# Fitting a nanobody to a hydrophobic face of a bacterial cupin

The site on this bacterial cupin type-1 domain-containing protein is largely hydrophobic. Its strands present leucine, isoleucine, methionine and phenylalanine, while the surrounding loops offer backbone groups and a lysine. Nonpolar surfaces give little directional guidance, so a binder has to match their shape while satisfying the polar groups at the rim.

All structures and effects on binding here are a model's predictions, presumably reasonable but never measured.

Target sequence: MNQPLKISLNSQNSFKLKDLTMKLSESEAFFDGNTEVHFHFSDLYMVISGKATVIIGNKFTGGVEIEDGEIRNCKIENPVKYEIKKGDLLLIPAGFAHKVKTGRFKFMQFVIKIPYGEVI

Starting nanobody (VHH): QVQLQESGGGLVQAGGSLRLSCAASGRTENIILMAWFRQTPGKEREFVAAILLPVNFTLYADSVKGRLTISRGNAKNTVSLQMNVLKPDDTAVYYCAALRVLRGGVGLYWGQGTQVTVSS

Predicted complex (target, then binder):
């Protein structure tokens, strides 16, 4: 925490600090993302600029496991929409299916991946 | 549990300055974000500024950008809000918030608030 750290916000980098992976994510306007499920970590979204709709459900059907604990392109059952903008935080628990949609604004956020049992 | 204590509020003339401080105590390991919000009577709590501590990244509401500055304080787990060129519209109770990473999730903690009053 007391060491100097420079992060360039104009590049897409993943960083690890204290067992957390942090990723800068940028989506164009009118983006309609694929549905994802993460079983080994929760996502914490911190909006930097723009707005997005995040569609979330605790149940899903179908999809393809692309690697251990990672499912893509599933159908979200009983989805709930969350509108997020600068100043919002959104926690997506492990096992919840989710996707990101943007409207007329380019959207940028930090995605912080929070593993189970990794933080004491 | 995390306890947050705000200080530095008070009465100031328009155009003046104040410096707010917030100190976190108790279970402060893995606090990754500290923030300021404000609230006027009859309105919802409004985001002001945040600092993502592991990377020292700051984020501001558009209404305060260029006038208010969030920074780390002198003591560990302390943040400050330097408030310059204050306007009557900045009159509010200012709340400190902290986000602590837990297993697979987060805990959000609030201070009791400090009153800032900006007179014409």
């Amino acid at each position: 925490m007391n060491q100097p750290l420079k992060i360039s916000l104009n590049s897409q980098n993943s960083f690890k600090l204290k067992d957390l992976t942090m990723k800068l994510s940028e989506s164009e306007a009118f983006f309609d993302g694929n549905t994802e499920v993460h079983f080994h970590f929760s996502d914490l979204y911190m909006v930097i600029s723009g707005k997005a709709t995040v569609i979330i459900g605790n149940k899903f059907t179908g999809g393809v496991e692309i690697e251990d604990g990672e499912i893509r392109n599933c159908k979200i059952e009983n989805p709930v929409k969350y509108e997020i903008k600068k100043g919002d935080l959104l926690l997506i628990p492990a096992g919840f299916a989710h996707k990101v949609k943007t409207g007329r604004f380019k959207f940028m956020q930090f995605v912080i991946k929070i593993p189970y049992g990794e933080v004491i | 549990q995390v306890q947050l204590q705000e200080s530095g509020g008070g009465l100031v003339q328009a155009g003046g300055s104040l410096r707010l401080s917030c100190a976190a105590s108790g279970r402060t390991e893995n606090i990754i974000l500290m923030a300021w919000f404000r609230q006027t009577p009859g309105k919802e709590r409004e985001f002001v500024a945040a600092i993502l501590l592991p990377v020292n990244f700051t984020l501001y509401a558009d209404s305060v950008k260029g006038r208010l500055t969030i920074s780390r304080g002198n003591a560990k787990n302390t943040v400050s809000l330097q408030m310059n060129v204050l306007k009557p519209d900045d009159t509010a109770v200012y709340y400190c918030a902290a986000l602590r990473v837990l297993r697979g999730g987060v805990g959000l903690y609030w201070g009791q608030g400090t009153q800032v009053t900006v007179s014409s």

Numbering is sequential along each chain and follows no antibody scheme. Every substitution is in the binder, and each candidate is built on and compared with the current lead, the best design so far.

## 1. I32F and G104E

Combining I32F in CDR1 with G104E in CDR3 sharply reduces predicted binding. In the lead, binder Ile32 grazes target Leu20, Leu44 and Ile112, and the binder's Gly104 backbone hydrogen-bonds to target Ser42. The candidate has no reliable placement, so its contacts are unknown. A phenyl ring may crowd the patch, or glutamate may disturb a loop shape that needs glycine. Neither is carried forward.

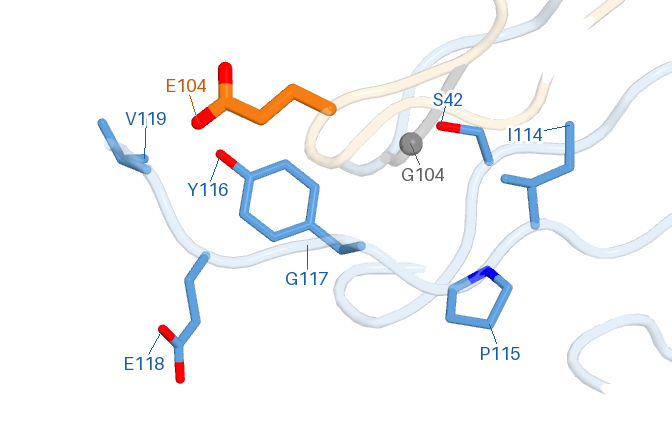
G104E near target Ser42 and Ile114 to Val119, with the old side chain gray, the new one orange and target residues blue. Only one of the repeated predictions is pictured each time, with dashes for its possible hydrogen bonds; only those that persist from model to model count as bonds in the text.

## 2. L53V and P54I

With L53V and P54I in CDR2, predicted binding is essentially unchanged. Binder position 53 makes no consistent target contact as leucine or valine. Binder Pro54 rests against target Leu17 and Met22, and isoleucine retains only Leu17. These aliphatic replacements seem tolerated but bring no gain, so the starting design remains the lead.

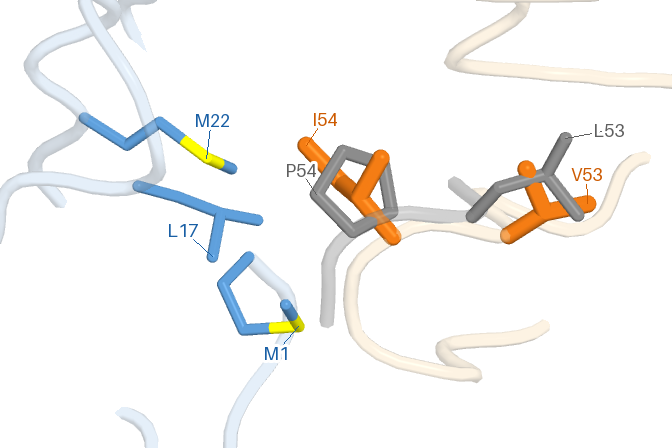
P54I and L53V with target Met1, Leu17 and Met22.

## 3. L52Y and F57Y

Predicted binding falls steeply when CDR2 takes L52Y and F57Y. The lead's Leu52 lies against target Met46 and Phe110, and its Phe57 against target Leu9, Ile48 and Phe110. The model cannot place the double tyrosine variant with any certainty. Burying hydroxyls among nonpolar groups is a plausible cost, as is the added bulk at 52. The lead stands.

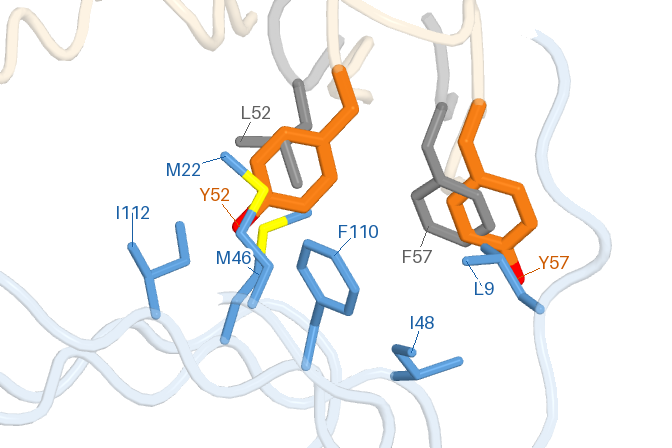
L52Y and F57Y among target Leu9, Met46, Ile48 and Phe110.

## 4. V101F and R103S

The CDR3 pair V101F and R103S greatly reduces predicted binding and is set aside. Binder Val101 originally fits against target Leu20 and Ile114, while binder Arg103 leans on target Gly117. No dependable complex emerges for the candidate. Phenylalanine may be too large for the valine's space, but this pair alone cannot separate that from the loss of arginine.

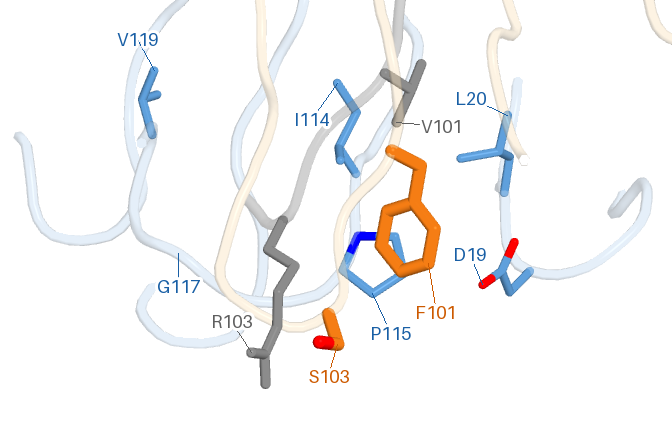
V101F and R103S near target Leu20, Ile114, Pro115 and Gly117.

## 5. L53F and L59F

Placing L53F and L59F in CDR2 leaves predicted binding much reduced. Binder Leu53 has no regular partner, whereas binder Leu59 nestles against target Met46, Ile48 and Lys86. The candidate's orientation is unresolved. Since phenylalanine is also hydrophobic, shape is a likelier problem than polarity, at either position. Both leucines stay.

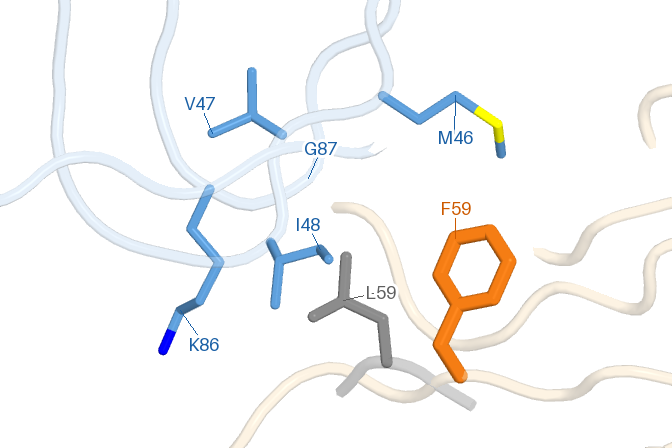
L59F beside target Met46, Ile48, Lys86 and Gly87.

## 6. E29I and R103W

E29I in CDR1 and R103W in CDR3 bring a large reduction in predicted binding and are dropped. Both positions sit at the rim, where binder Glu29 brushes target Ile120 and binder Arg103 meets target Gly117. The model finds no convincing arrangement for the candidate, and such modest original contacts do not explain so large a loss.

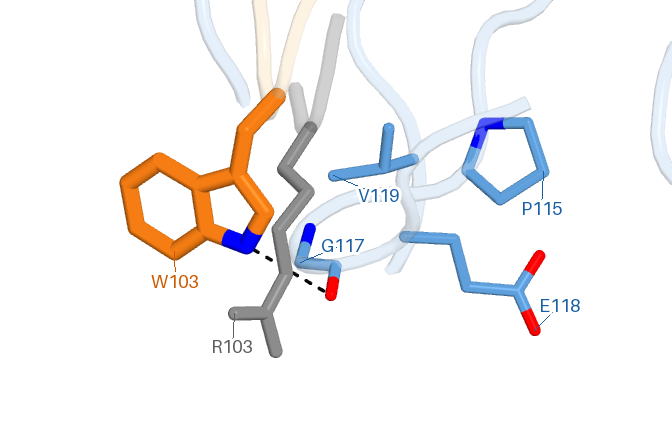
R103W alongside target Pro115, Gly117, Glu118 and Val119.

## 7. L52R and P54R

Predicted binding is severely reduced by L52R and P54R in CDR2. In the lead, Leu52 covers target Met46 and Phe110, and Pro54 covers target Leu17 and Met22. None of these partners can compensate a buried positive charge, which may be why the candidate has no well-defined binding mode. The lead is retained.

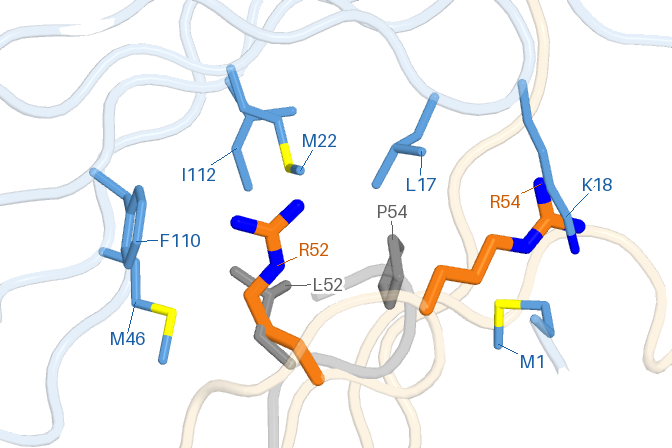
L52R and P54R overlaid on the lead's pose, near target Leu17, Met22, Met46 and Phe110.

## 8. N30S and G105R

For N30S in CDR1 with G105R in CDR3, predicted binding is reduced, though less drastically. Binder Asn30 hydrogen-bonds to the backbone of target Ile120, and binder Gly105 skims target Leu91 and Ile114. The new geometry is uncertain. Serine may be too short to keep the bond, or arginine may sit poorly beside nonpolar residues. Neither is kept.

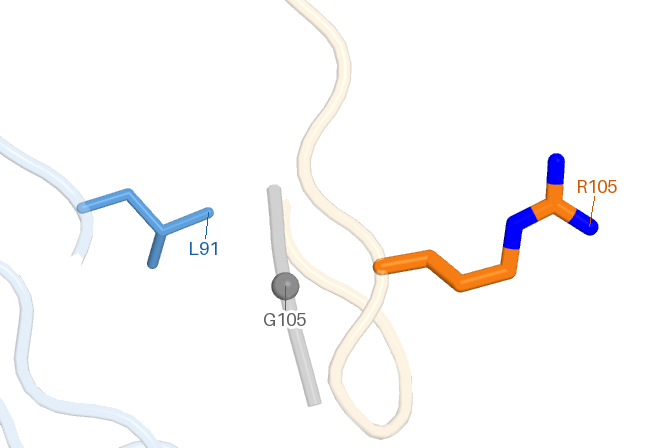
G105R next to target Leu91.

## 9. L52I and L53F

The neighboring CDR2 substitutions L52I and L53F cut predicted binding heavily and go no further. Binder Leu52 normally meets target Met46 and Phe110, but the candidate cannot be positioned reliably. Isoleucine branches closer to the backbone and may fit that spot poorly. However, L53F also appears in candidate 5, and it could be disturbing the loop even though the original leucine has no stable target contact.

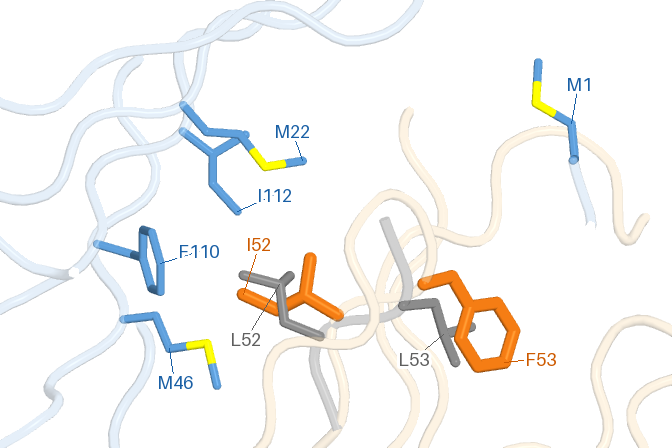
L52I and L53F with target Met1, Met22, Met46, Phe110 and Ile112.

## 10. L59I and L99R

Pairing L59I in CDR2 with L99R in CDR3 reduces predicted binding by a wide margin. The lead sets Leu59 against target Met46, Ile48 and Lys86, and Leu99 against target Leu89. The candidate yields no trustworthy structure of the complex. A charge facing the target's leucine is the more obvious mismatch, although altered branching at 59 could contribute. The lead holds.

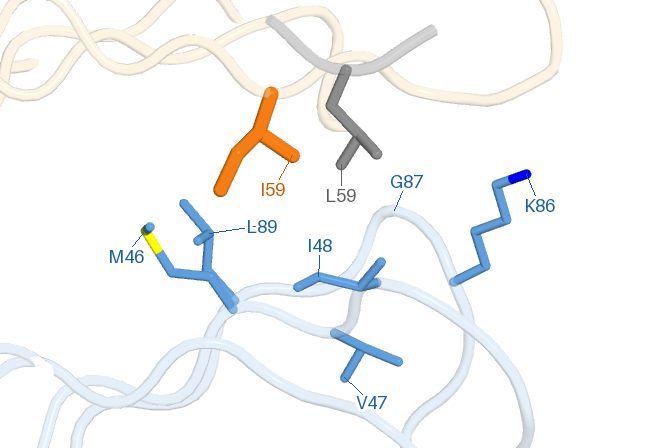
L59I near target Met46, Ile48, Lys86 and Leu89.

## 11. L59T and G105A

Predicted binding is far lower with L59T in CDR2 and G105A in CDR3, so both are discarded. The variant's contacts cannot be established. Threonine would offer target Met46 and Ile48 less nonpolar surface than binder Leu59 does. Alanine adds only a methyl near target Leu91 and Ile114, but it also restricts backbone angles that glycine allows.

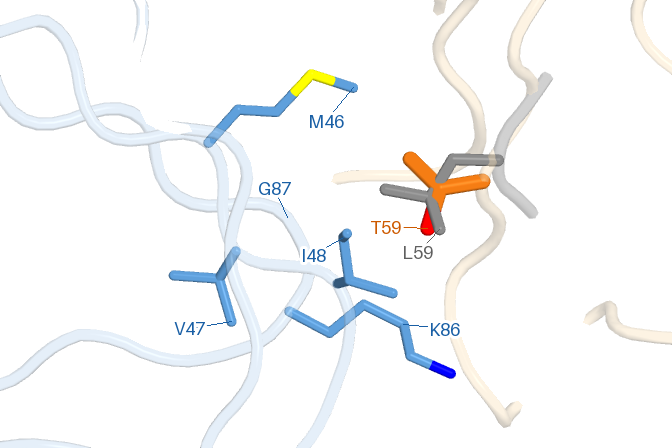
L59T facing target Met46, Ile48, Lys86 and Gly87.

## 12. L59E and V101F

L59E in CDR2 together with V101F in CDR3 strongly reduces predicted binding. Glutamate might in principle pair with target Lys86, but it would also put a charge where binder Leu59 covers target Met46 and Ile48. The ring at 101 again risks crowding target Leu20 and Ile114. With no settled placement to inspect, either explanation remains possible. The lead is unaltered.

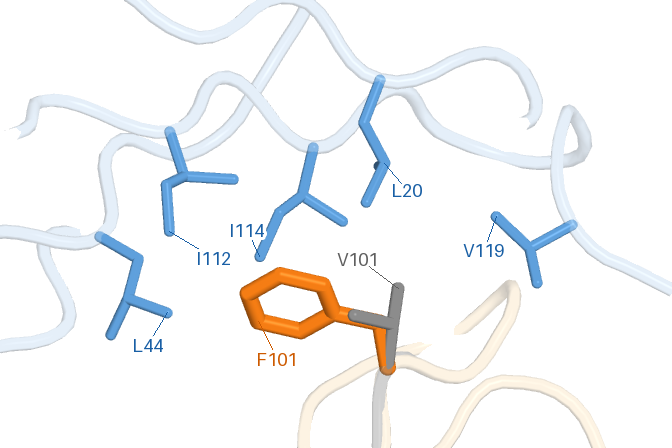
V101F overlaid on the lead's pose, near target Leu20, Leu44, Ile112 and Ile114.

## 13. P54Y and L59Q

A large drop in predicted binding follows P54Y and L59Q in CDR2, and neither is adopted. The model leaves the interface undetermined. Tyrosine is much bulkier than the proline facing target Leu17 and Met22, and glutamine brings an amide toward target Met46 and Ile48. Every replacement of binder Leu59 so far accompanies a loss, suggesting that leucine's shape matters, though each has a second substitution alongside it.

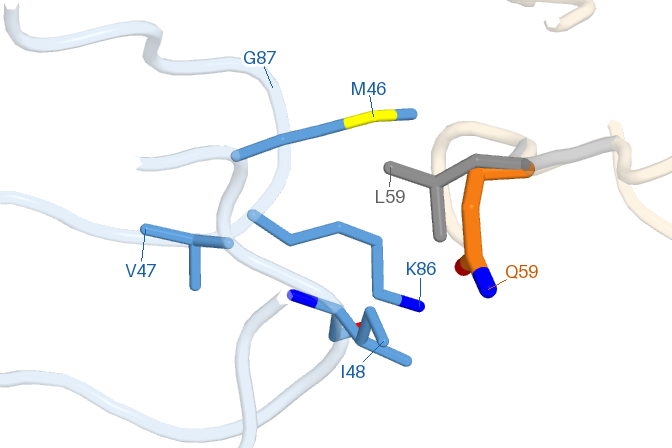
L59Q overlaid on the lead's pose, beside target Met46, Ile48 and Lys86.

## 14. L33D and L53G

With L33D in CDR1 and L53G in CDR2, predicted binding is greatly reduced. Binder Leu33 rests on target Met46, where a carboxylate would probably lose hydration without gaining a partner. Glycine at 53 removes no persistent contact but could loosen CDR2. No credible binding geometry is found, and the lead stays in place.

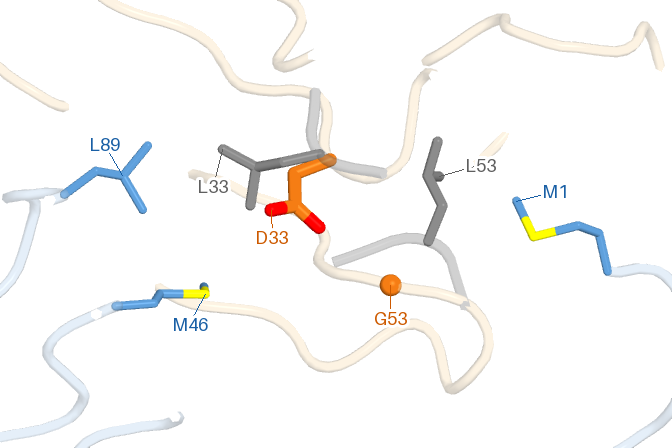
L33D and L53G overlaid on the lead's pose, with target Met1, Met46 and Leu89.

## 15. L53Y and V55F

The CDR2 substitutions L53Y and V55F reduce predicted binding substantially and are left behind. Binder Val55 tucks against target Leu5, Ile7 and Met22, while binder Leu53 has no fixed partner. How the candidate would sit is unclear. A rigid ring may overfill the space at 55, although aromatics at 53 also recur in candidates with large losses.

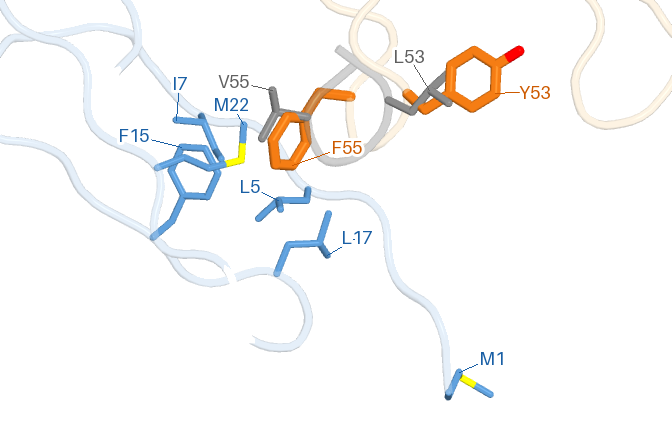
V55F and L53Y near target Leu5, Ile7, Phe15, Leu17 and Met22.

## 16. P54N and R103T

Predicted binding declines sharply with P54N in CDR2 and R103T in CDR3. The lead's Pro54 touches target Leu17 and Met22, and its Arg103 touches target Gly117; the variant gives no reliable contacts. Because isoleucine is tolerated at 54 in candidate 2, polarity seems a likelier problem there than losing the proline ring. Threonine's share is unknown. Neither enters the lead.

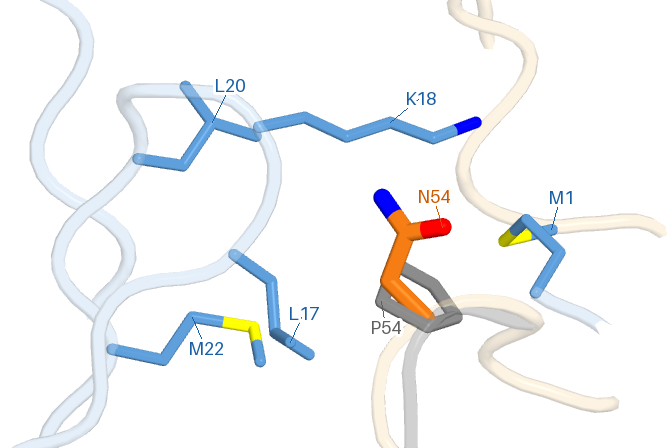
P54N overlaid on the lead's pose, near target Leu17, Leu20 and Met22.

## 17. L33I and V55I

L33I in CDR1 and V55I in CDR2 improve predicted binding. The nanobody shifts on the target, and binder residue 33 moves from target Met46 to Leu89. Binder Ile55 keeps target Ile7 and exchanges Leu5 and Met22 for Phe15 and Phe110. Meanwhile, binder Leu99 loses its close contact with target Leu89.

Small aliphatic adjustments appear to seat the binder better, with the extra carbon at 55 perhaps reaching the target's aromatics without the bulk of a ring. The credit belongs to the pair, which is carried forward as the current lead.

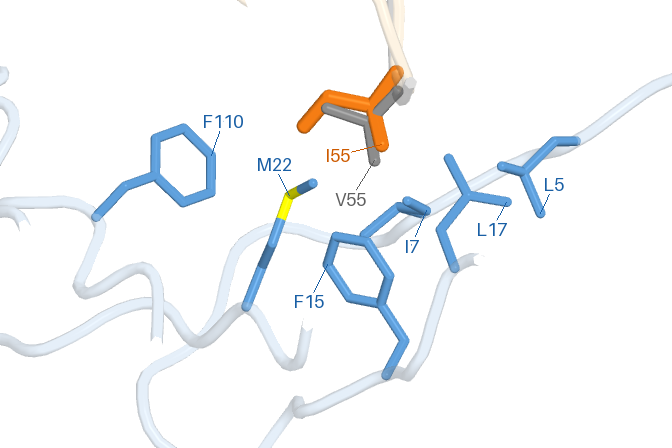
V55I among target Leu5, Ile7, Phe15, Met22 and Phe110.

## 18. L99V and R103S

Predicted binding improves when L99V and R103S are made in CDR3. In the current lead, Leu99 only grazes target Leu44 and Leu89, and Arg103 only grazes target Pro115 and Gly117. Binder Val99 now sits firmly against Leu89, while binder Ser103 lies against Gly117 and hydrogen-bonds to its backbone.

Shorter side chains may let the loop settle closer. R103S also appears in candidate 4, which points to V101F as the liability there, although the backgrounds differ. Both new substitutions join the lead.

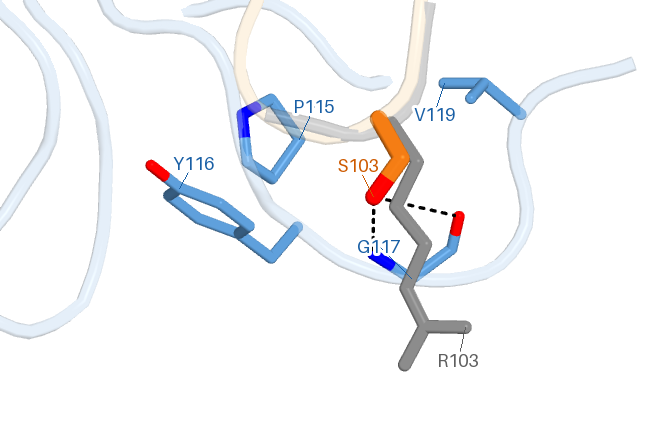
R103S beside target Pro115, Tyr116, Gly117 and Val119.

## 19. I33V and F57N

Introducing I33V in CDR1 and F57N in CDR2 causes a major reduction in predicted binding. The lead's Ile33 now spans target Met46 and Leu89, and its Phe57 covers target Leu9, Ile48 and Phe110. The model cannot orient the candidate dependably. Valine trims the first contact, while asparagine replaces a broad nonpolar face with a small amide, probably the greater cost. The lead is kept.

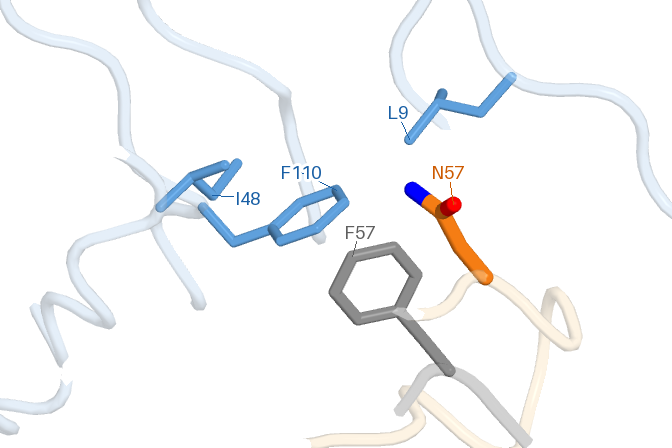
F57N with target Leu9, Ile48 and Phe110.

## The resulting design

Candidate 18 is the best overall, carrying L33I, V55I, L99V and R103S. Its predicted binding is greatly improved over the start, and its interface is modelled with confidence.

Final sequence: QVQLQESGGGLVQAGGSLRLSCAASGRTENIIIMAWFRQTPGKEREFVAAILLPINFTLYADSVKGRLTISRGNAKNTVSLQMNVLKPDDTAVYYCAAVRVLSGGVGLYWGQGTQVTVSS

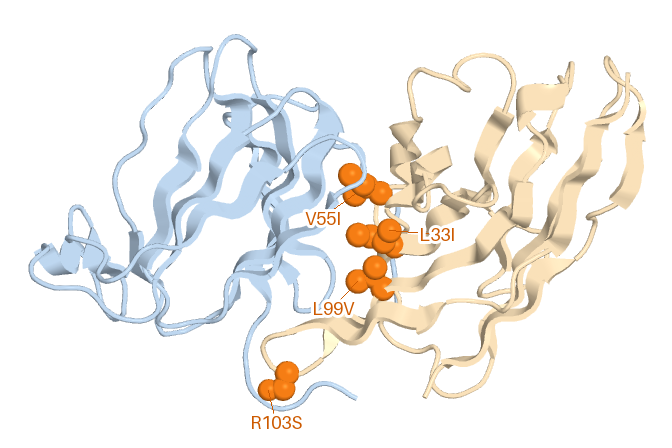
The whole final complex, with the target pale blue, the binder pale orange and side chains that differ from the start as orange spheres.

## What this target wants from a binder

The predictions favor a closely fitted hydrophobic center, carried largely by CDR2. Binder Leu52, Ile55 and Phe57 converge on target Phe110, with Ile55 also reaching target Ile7 and Phe15, and Phe57 covering target Leu9 and Ile48. Binder Leu59 meets target Ile48 and Lys86, and position 54 suits proline or isoleucine against target Leu17. The other loops supply compact aliphatic groups: binder Ile32 on target Ile112, Ile33 on target Met46 and Leu89, Val99 on target Leu89, and Val101 on target Leu20.

Polar contacts are favored at the rim. Binder Ser103 hydrogen-bonds to the backbone of target Gly117, and the backbone of binder Gly104 bonds to target Ser42 and Pro115. In the framework, binder Phe47 lies against target Lys86 and Gly87, while the Tyr60 backbone and an Asp62 salt bridge hold that same lysine.

The predictions disfavor charged or polar groups in the center, new aromatic rings in place of aliphatic residues, and replacement of the binder's glycines at 104 and 105. Because substitutions come in pairs, these cautions are inferences about individual positions. The computed gains come from small aliphatic changes and a short hydrogen-bond donor at the edge.